The nanobody covers a face of a type II toxin-antitoxin YafQ family toxin from Gammaproteobacteria, made of helices and an adjoining strand. The surface is partly hydrophobic, with charged side chains around it.

The toxin: MRRSCSRTSAYDVPAGRTHRFKKDVALARRRGKDLSKLRHILERLIAEEPLSDRHRDHPLIGDDVGRSECRVEPDWLLLYKLEGEDIIFERTGPHADLFR

The starting nanobody: QVQLQESGGGLVQPGGSLRLSCAASGSISDDDLVGWYRQAPGKQREPVAISISADITDYAEPVKGRFTISRDNAQNKVYLQMNSLKPEDTAVYYCWLWSASSGKVSWGQGTQVTVSS

Numbering is sequential along each chain, with no antibody scheme. Every structure and binding verdict here is computed, and none has experimental support.

At the start, CDR1 meets the toxin's Lys22 and Phe89, CDR2 lies along its Arg29, Leu35 and Arg39, and CDR3 covers its Ile46 and the strand from Asp86 to Phe89. The framework reaches the toxin's Glu43, Ala47 and Glu49. Each mutant is compared with the parent, the best nanobody so far.

## I50Q+W96I+A100I

The nanobody's Ile50 rests on the toxin's Arg39, Trp96 covers its Ile46, and Ala100 has no steady partner. The predicted call is much weaker binding. No reliable complex emerges, so there are no new contacts to read. Shrinking Trp96 and making position 50 polar could each cost hydrophobic packing.

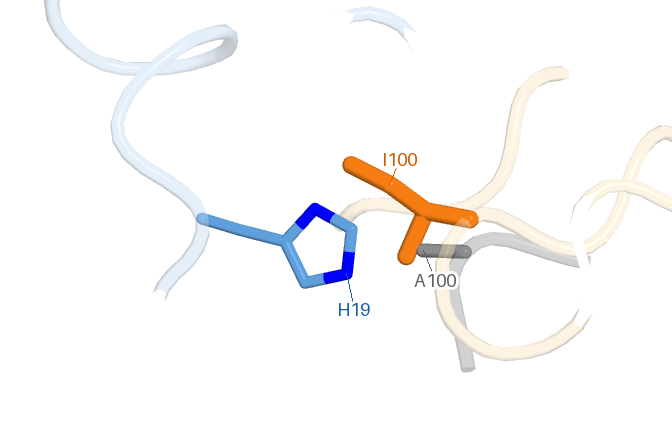
A100I laid onto the parent's pose near the toxin's His19, with the old side chain gray, the new one orange and toxin residues blue. Dashes in these pictures mark polar contacts in a single prediction; some don't hold up in repeat predictions, and the text doesn't count them.

## D30F+I50F+I56M

Asp30 forms a salt bridge with the toxin's Lys22, Ile50 touches its Arg39, and Ile56 lies against its Arg29 and Leu35. The modelled effect on affinity is strongly detrimental. Phe30 finds no partner, Met56 keeps only Leu35, and Phe50 spreads over Arg39, Leu42 and Glu43. That extra contact may be crowding, though the lost salt bridge is also a suspect.

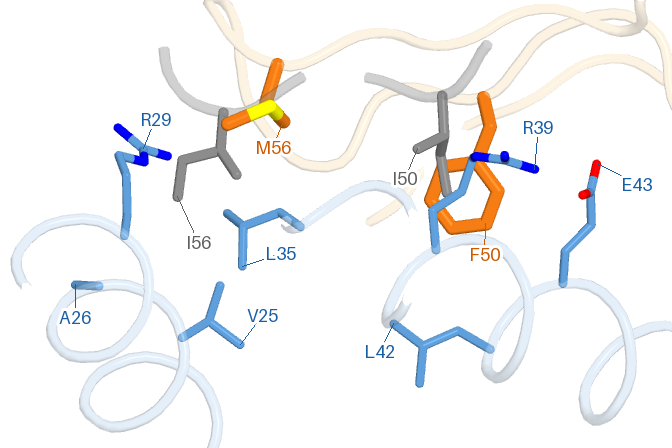
I56M and I50F beside the toxin's Arg29, Leu35, Arg39, Leu42 and Glu43.

## D30F+S102K

Asp30 pairs with the toxin's Lys22, while Ser102 grazes its Asp86 and Ile88. The computed verdict is very unfavorable, and the nanobody has no dependable placement. Both mutants carrying D30F suffer, suggesting that an acid suits this spot, but neither tests it alone.

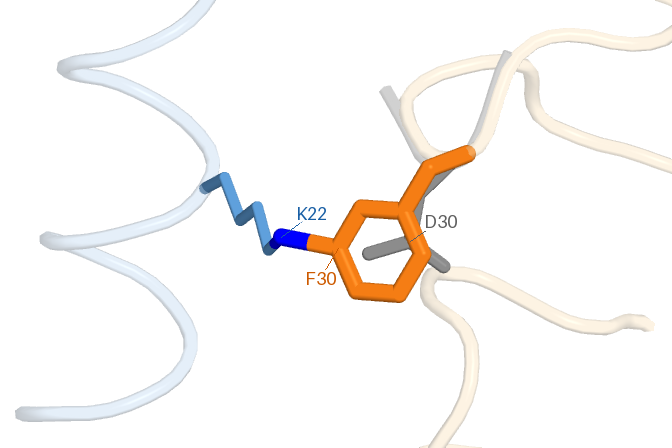
D30F beside the toxin's Lys22.

## Y59N+S102T

Tyr59 only brushes the toxin's Arg39, and Ser102 its Asp86 and Ile88. The pair is expected to strengthen the complex, and this mutant becomes the parent. Both new side chains remain peripheral, with Thr102 also approaching the toxin's Arg17. Elsewhere, Asp31 and Tyr37 gain hydrogen bonds to the toxin's His19 and Glu49, respectively, and Ile50 reaches its Leu42. The benefit may come from a small reseating of the nanobody.

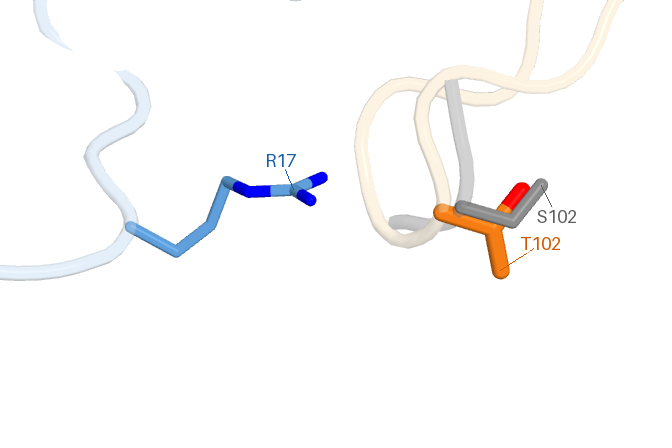
S102T near the toxin's Arg17.

## D31L+I50Q

Asp31 hydrogen-bonds to the toxin's His19 and pairs with its Lys22, while Ile50 sits against its Arg39 and Leu42. Predicted binding falls sharply, leaving no convincing pose. Leucine cannot make the aspartate's polar bonds, and glutamine would put an amide beside a hydrophobic residue. Either could be responsible.

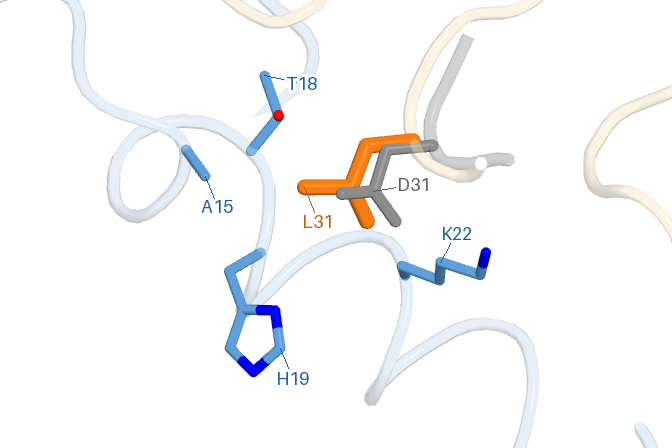
D31L among the toxin's Ala15, Thr18, His19 and Lys22.

## D55H+D58Q

Asp55 hydrogen-bonds through its backbone to the toxin's Arg29, and Asp58 lies on its Ser36 and forms a salt bridge with its Arg39. The expected effect on affinity is a large loss. His55 hardly reaches Arg29, Gln58 keeps the packing without the charge pair, and the nanobody's hydrogen bonds to His19 and Glu49 disappear. Removing two acids opposite arginines may loosen CDR2.

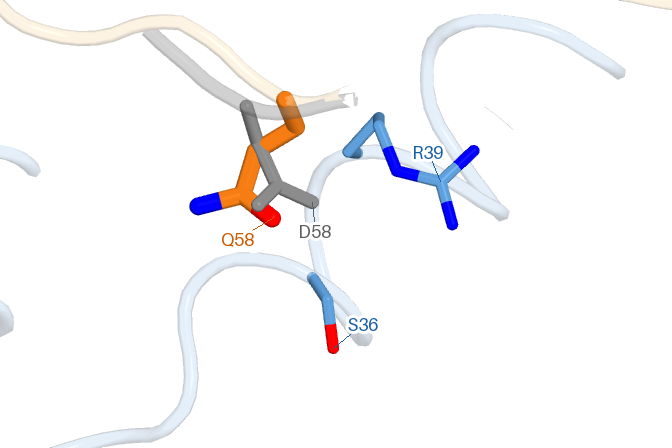
D58Q beside the toxin's Ser36 and Arg39.

## S53E+W98Y+T102E

Ser53 skims the toxin's Lys22, and Thr102 its Arg17, Asp86 and Ile88. Trp98 covers the toxin's Ile46 and Ile87 through Phe89, with a hydrogen bond to the Ile87 backbone. The predicted verdict is unfavorable. Glu53 gains a salt bridge to Lys22 and Glu102 stays marginal. Tyr98 hydrogen-bonds to the strand twice but loses Ile46 and Ile88, and CDR2 loses Leu42. The new polar bonds apparently do not repay the lost packing.

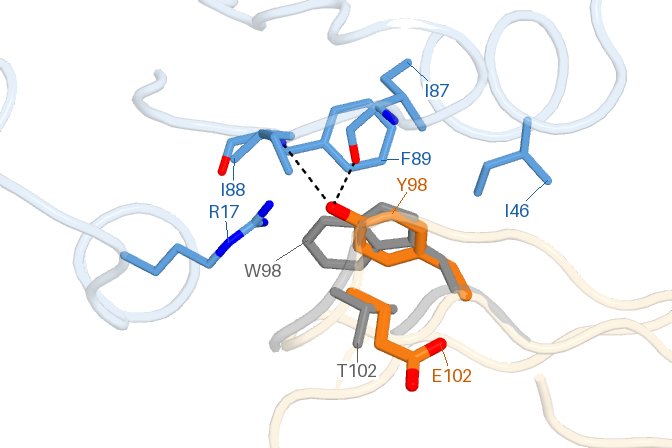
W98Y and T102E with the toxin's Arg17, Ile46, Ile87, Ile88 and Phe89.

## D58Y+S101W+K104Y

Asp58 and Lys104 form salt bridges with the toxin's Arg39 and Asp86, respectively, and the Ser101 backbone bonds to its Arg17. These replacements are expected to weaken the complex greatly. Tyr58 spreads over Leu35, Ser36 and Arg39, Trp101 meets Pro14 and Ala15, and Tyr104 rests on Asp86. The old polar bonds go, as do those from the nanobody's Asp31 to His19 and Lys22, so the three rings may be shifting the whole interface.

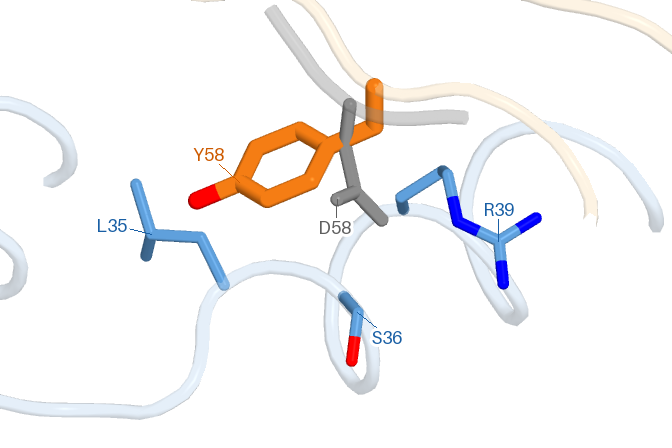
D58Y against the toxin's Leu35, Ser36 and Arg39.

## L33R

Leu33, in CDR1, sits against the toxin's Phe89. The predicted call is a steep drop in binding, with no trustworthy arrangement of the two proteins. Arginine would bring a charge into a hydrophobic patch, and burying it is probably too costly.

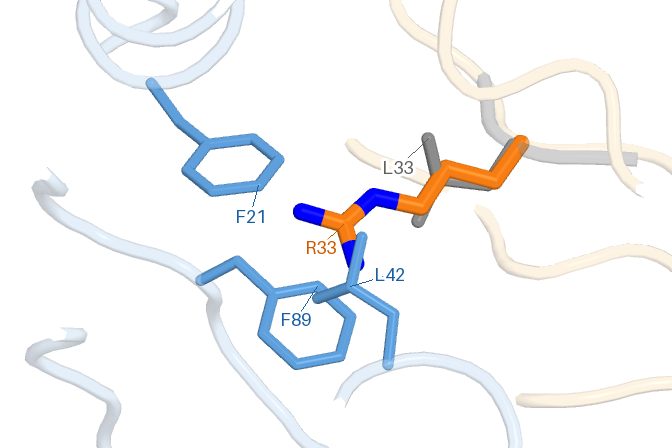
L33R laid onto the parent's pose among the toxin's Phe21, Leu42 and Phe89.

## L33M

Here the same leucine on the toxin's Phe89 becomes methionine. The modelled effect on affinity is beneficial, and this mutant is the new parent. Met33 touches both Phe89 and Leu42, probably because its longer, unbranched chain reaches farther while staying nonpolar. The nanobody's Trp98 and Ala100 also engage the toxin's Thr18, although the hydrogen bond to His19 and the salt bridge to Glu49 lapse.

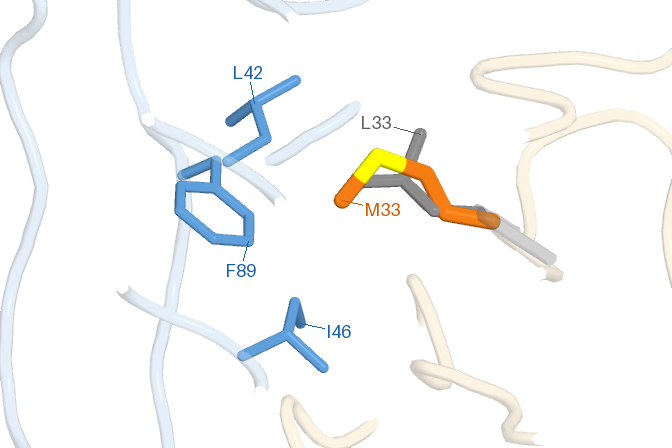
L33M with the toxin's Leu42, Ile46 and Phe89.

## I56Y

In this parent, Ile56 leans on the toxin's Arg29. The computed binding verdict is neutral, and the parent stays. Tyr56 adds contact with the toxin's Leu35, while the nanobody's Asp58 slips off Ser36. There seems to be room for a ring, with gain and loss roughly balanced.

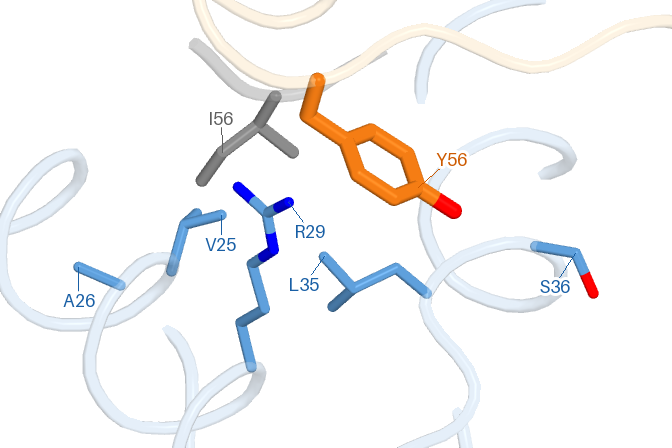
I56Y near the toxin's Arg29, Leu35 and Ser36.

## M33L+A54G

Met33 spans the toxin's Leu42 and Phe89, and Ala54 has no steady contact. The pair is expected to weaken the complex. Leu33 keeps only Phe89, and Gly54 finds no partner either. CDR2 picks up the toxin's Val25, Ala26 and Leu42, apparently without compensating. The shorter reach at 33 is the likely cost, though glycine may also loosen the loop.

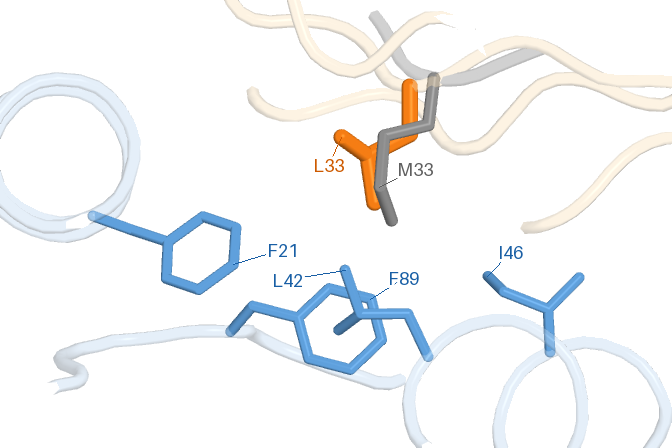
M33L among the toxin's Phe21, Leu42, Ile46 and Phe89.

## A100D+T102V+K104L

Ala100 touches the toxin's Thr18 and bonds to it through the backbone, Thr102 brushes its Asp86 and Ile88, and Lys104 pairs with that aspartate. Predicted binding is far weaker, and no credible pose remains. CDR3 gains an acid and loses a base near the toxin's Asp86, which may be unfavorable, but the three effects cannot be separated.

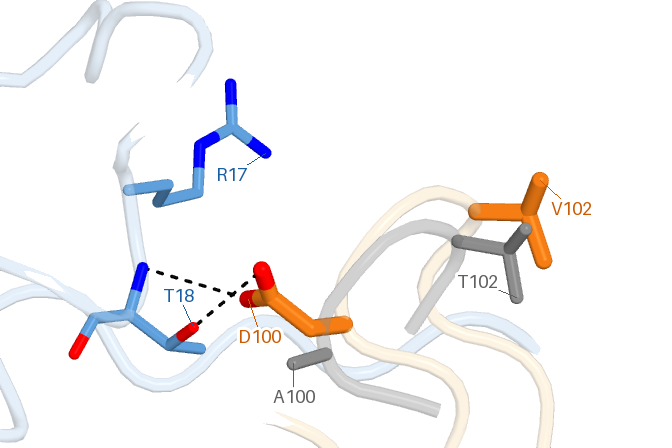
A100D and T102V near the toxin's Arg17 and Thr18.

## M33L+D58S

Met33 lies on the toxin's Leu42 and Phe89, and Asp58 touches its Ser36 and pairs with its Arg39. The expected effect on affinity is detrimental. Leu33 again gives up Leu42, Ser58 trades the salt bridge for a hydrogen bond to Arg39, and Ala100 loses its bond to the toxin's Thr18. Either replacement could contribute, though the leucine fits the earlier pattern.

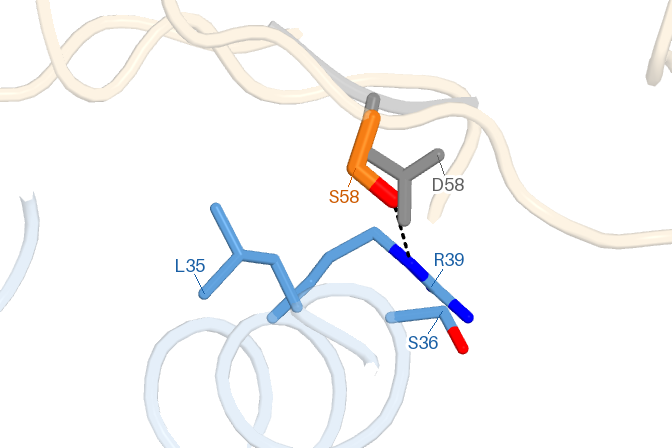
D58S beside the toxin's Leu35, Ser36 and Arg39.

## M33W+D58Q

The same two nanobody residues change, Met33 on the toxin's Leu42 and Phe89 and Asp58 on its Ser36 and Arg39. The predicted verdict is strongly unfavorable, with no well-defined complex. Tryptophan may be too bulky for the space methionine fills, although the glutamine could share the blame.

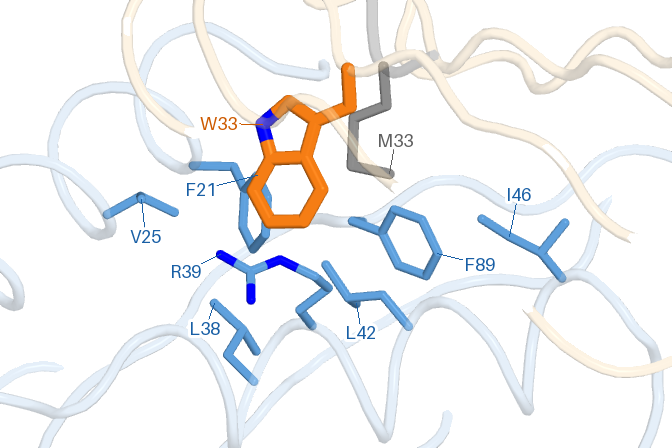
M33W surrounded by the toxin's Phe21, Leu38, Leu42, Ile46 and Phe89.

## D58S

Now Asp58, on the toxin's Ser36 and Arg39, changes alone. This is expected to leave the complex about as strong as before, and the parent is kept. Ser58 hydrogen-bonds to Arg39, and the nanobody's Asp55 gains a salt bridge to the toxin's Arg29, which may compensate. The charge at 58 thus looks dispensable, pointing to M33L as the main cost in M33L+D58S.

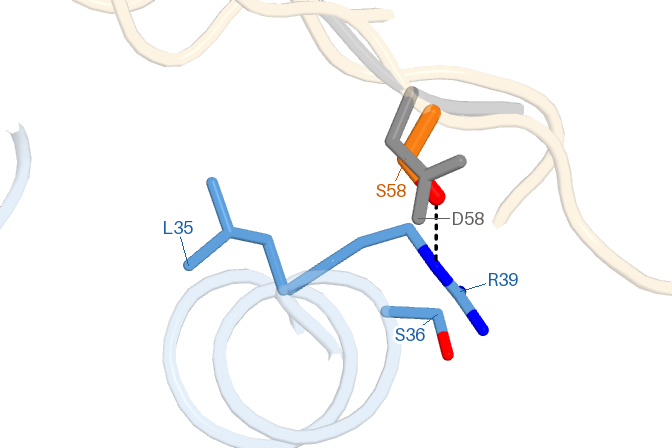
D58S with the toxin's Leu35, Ser36 and Arg39.

## M33I+N59Y+T102S

Met33 bridges the toxin's Leu42 and Phe89, while Asn59 grazes its Arg39 and Thr102 its Asp86 and Ile88. The predicted call is greatly reduced binding. Ile33 reaches only Phe89, and the restored Tyr59 and Ser102 stay peripheral. Trp98 loses the toxin's Ile46, and Tyr37 its hydrogen bond to Glu49. A short, branched residue at 33 and the reversal of an earlier gain probably add up.

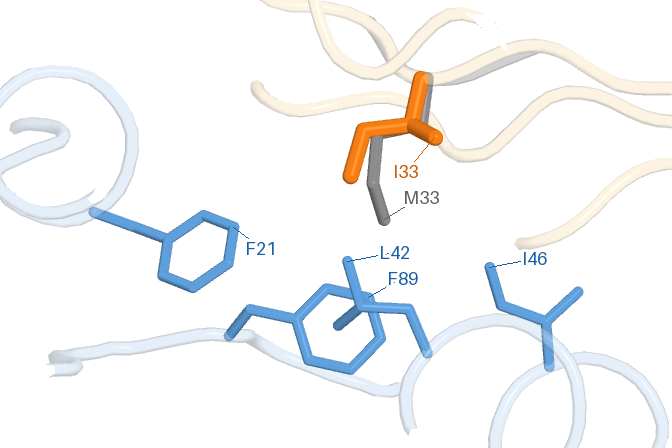
M33I among the toxin's Phe21, Leu42, Ile46 and Phe89.

## I50A+I56Y+K104S

Ile50 rests on the toxin's Arg39 and Glu43, Ile56 touches its Arg29, and Lys104 pairs with its Asp86. The modelled effect on affinity is beneficial, and this mutant replaces the parent. Ala50 keeps both contacts, while Tyr56 lies on Arg29 and Leu35 and hydrogen-bonds to the toxin's Ser36 backbone. The nanobody's Ile52 gains Arg39, whereas Ser104 gives up the salt bridge. Since I56Y alone is neutral, the smaller residue at 50 may let CDR2 settle closer, though K104S could also contribute.

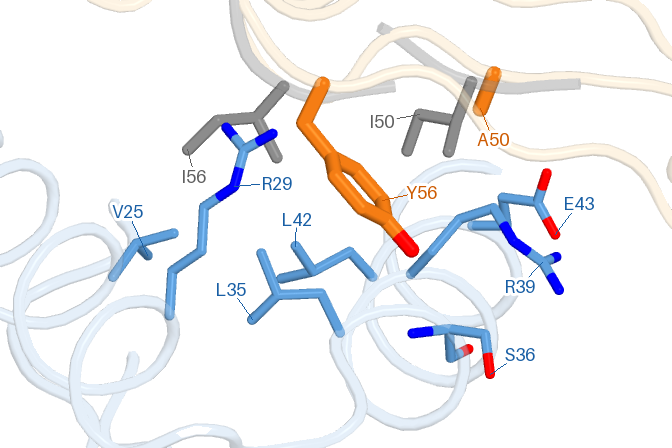
I56Y and I50A with the toxin's Arg29, Leu35, Ser36, Arg39 and Glu43.

## The resulting nanobody

That last mutant is the best overall. It carries L33M+I50A+I56Y+Y59N+S102T+K104S, has a confidently modelled interface, and is predicted to bind far better than the starting nanobody.

Its sequence: QVQLQESGGGLVQPGGSLRLSCAASGSISDDDMVGWYRQAPGKQREPVAASISADYTDNAEPVKGRFTISRDNAQNKVYLQMNSLKPEDTAVYYCWLWSASTGSVSWGQGTQVTVSS

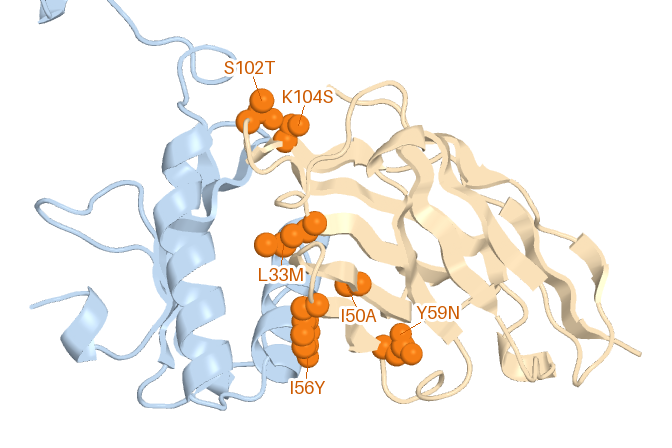
The whole final complex, with the toxin pale blue, the nanobody pale orange and the side chains that differ from the start as orange spheres.

## What this toxin wants

The predictions favor close hydrophobic cover of the toxin's Phe21, Leu42, Ile46 and Phe89. The clearest preference is at nanobody position 33, where flexible methionine outperforms leucine and arginine is strongly disfavored. Isoleucine and tryptophan also fare poorly there, though only in combinations. Trp96 and Trp98 complete the cover and are best kept, along with the hydrogen bonds from Trp98 and Gly103 to the toxin's Ile87 backbone.

Around that core, the models favor CDR1 acids near the toxin's Lys22, and a small polar residue, aspartate or serine, at position 58 facing its Arg39. Alanine at 50 works together with tyrosine at 56 and serine at 104, and asparagine at 59 with threonine at 102. The framework's Tyr37 and Arg45 hold the toxin's Ala47 and Glu49, while the salt bridge to its Asp86 appears optional.

The predictions argue against burying a charge at 33, exchanging the CDR1 acids for hydrophobic residues, or adding several bulky rings at once. Glutamine or phenylalanine at 50 and glutamine or tyrosine at 58 also deserve caution, although none is tested alone.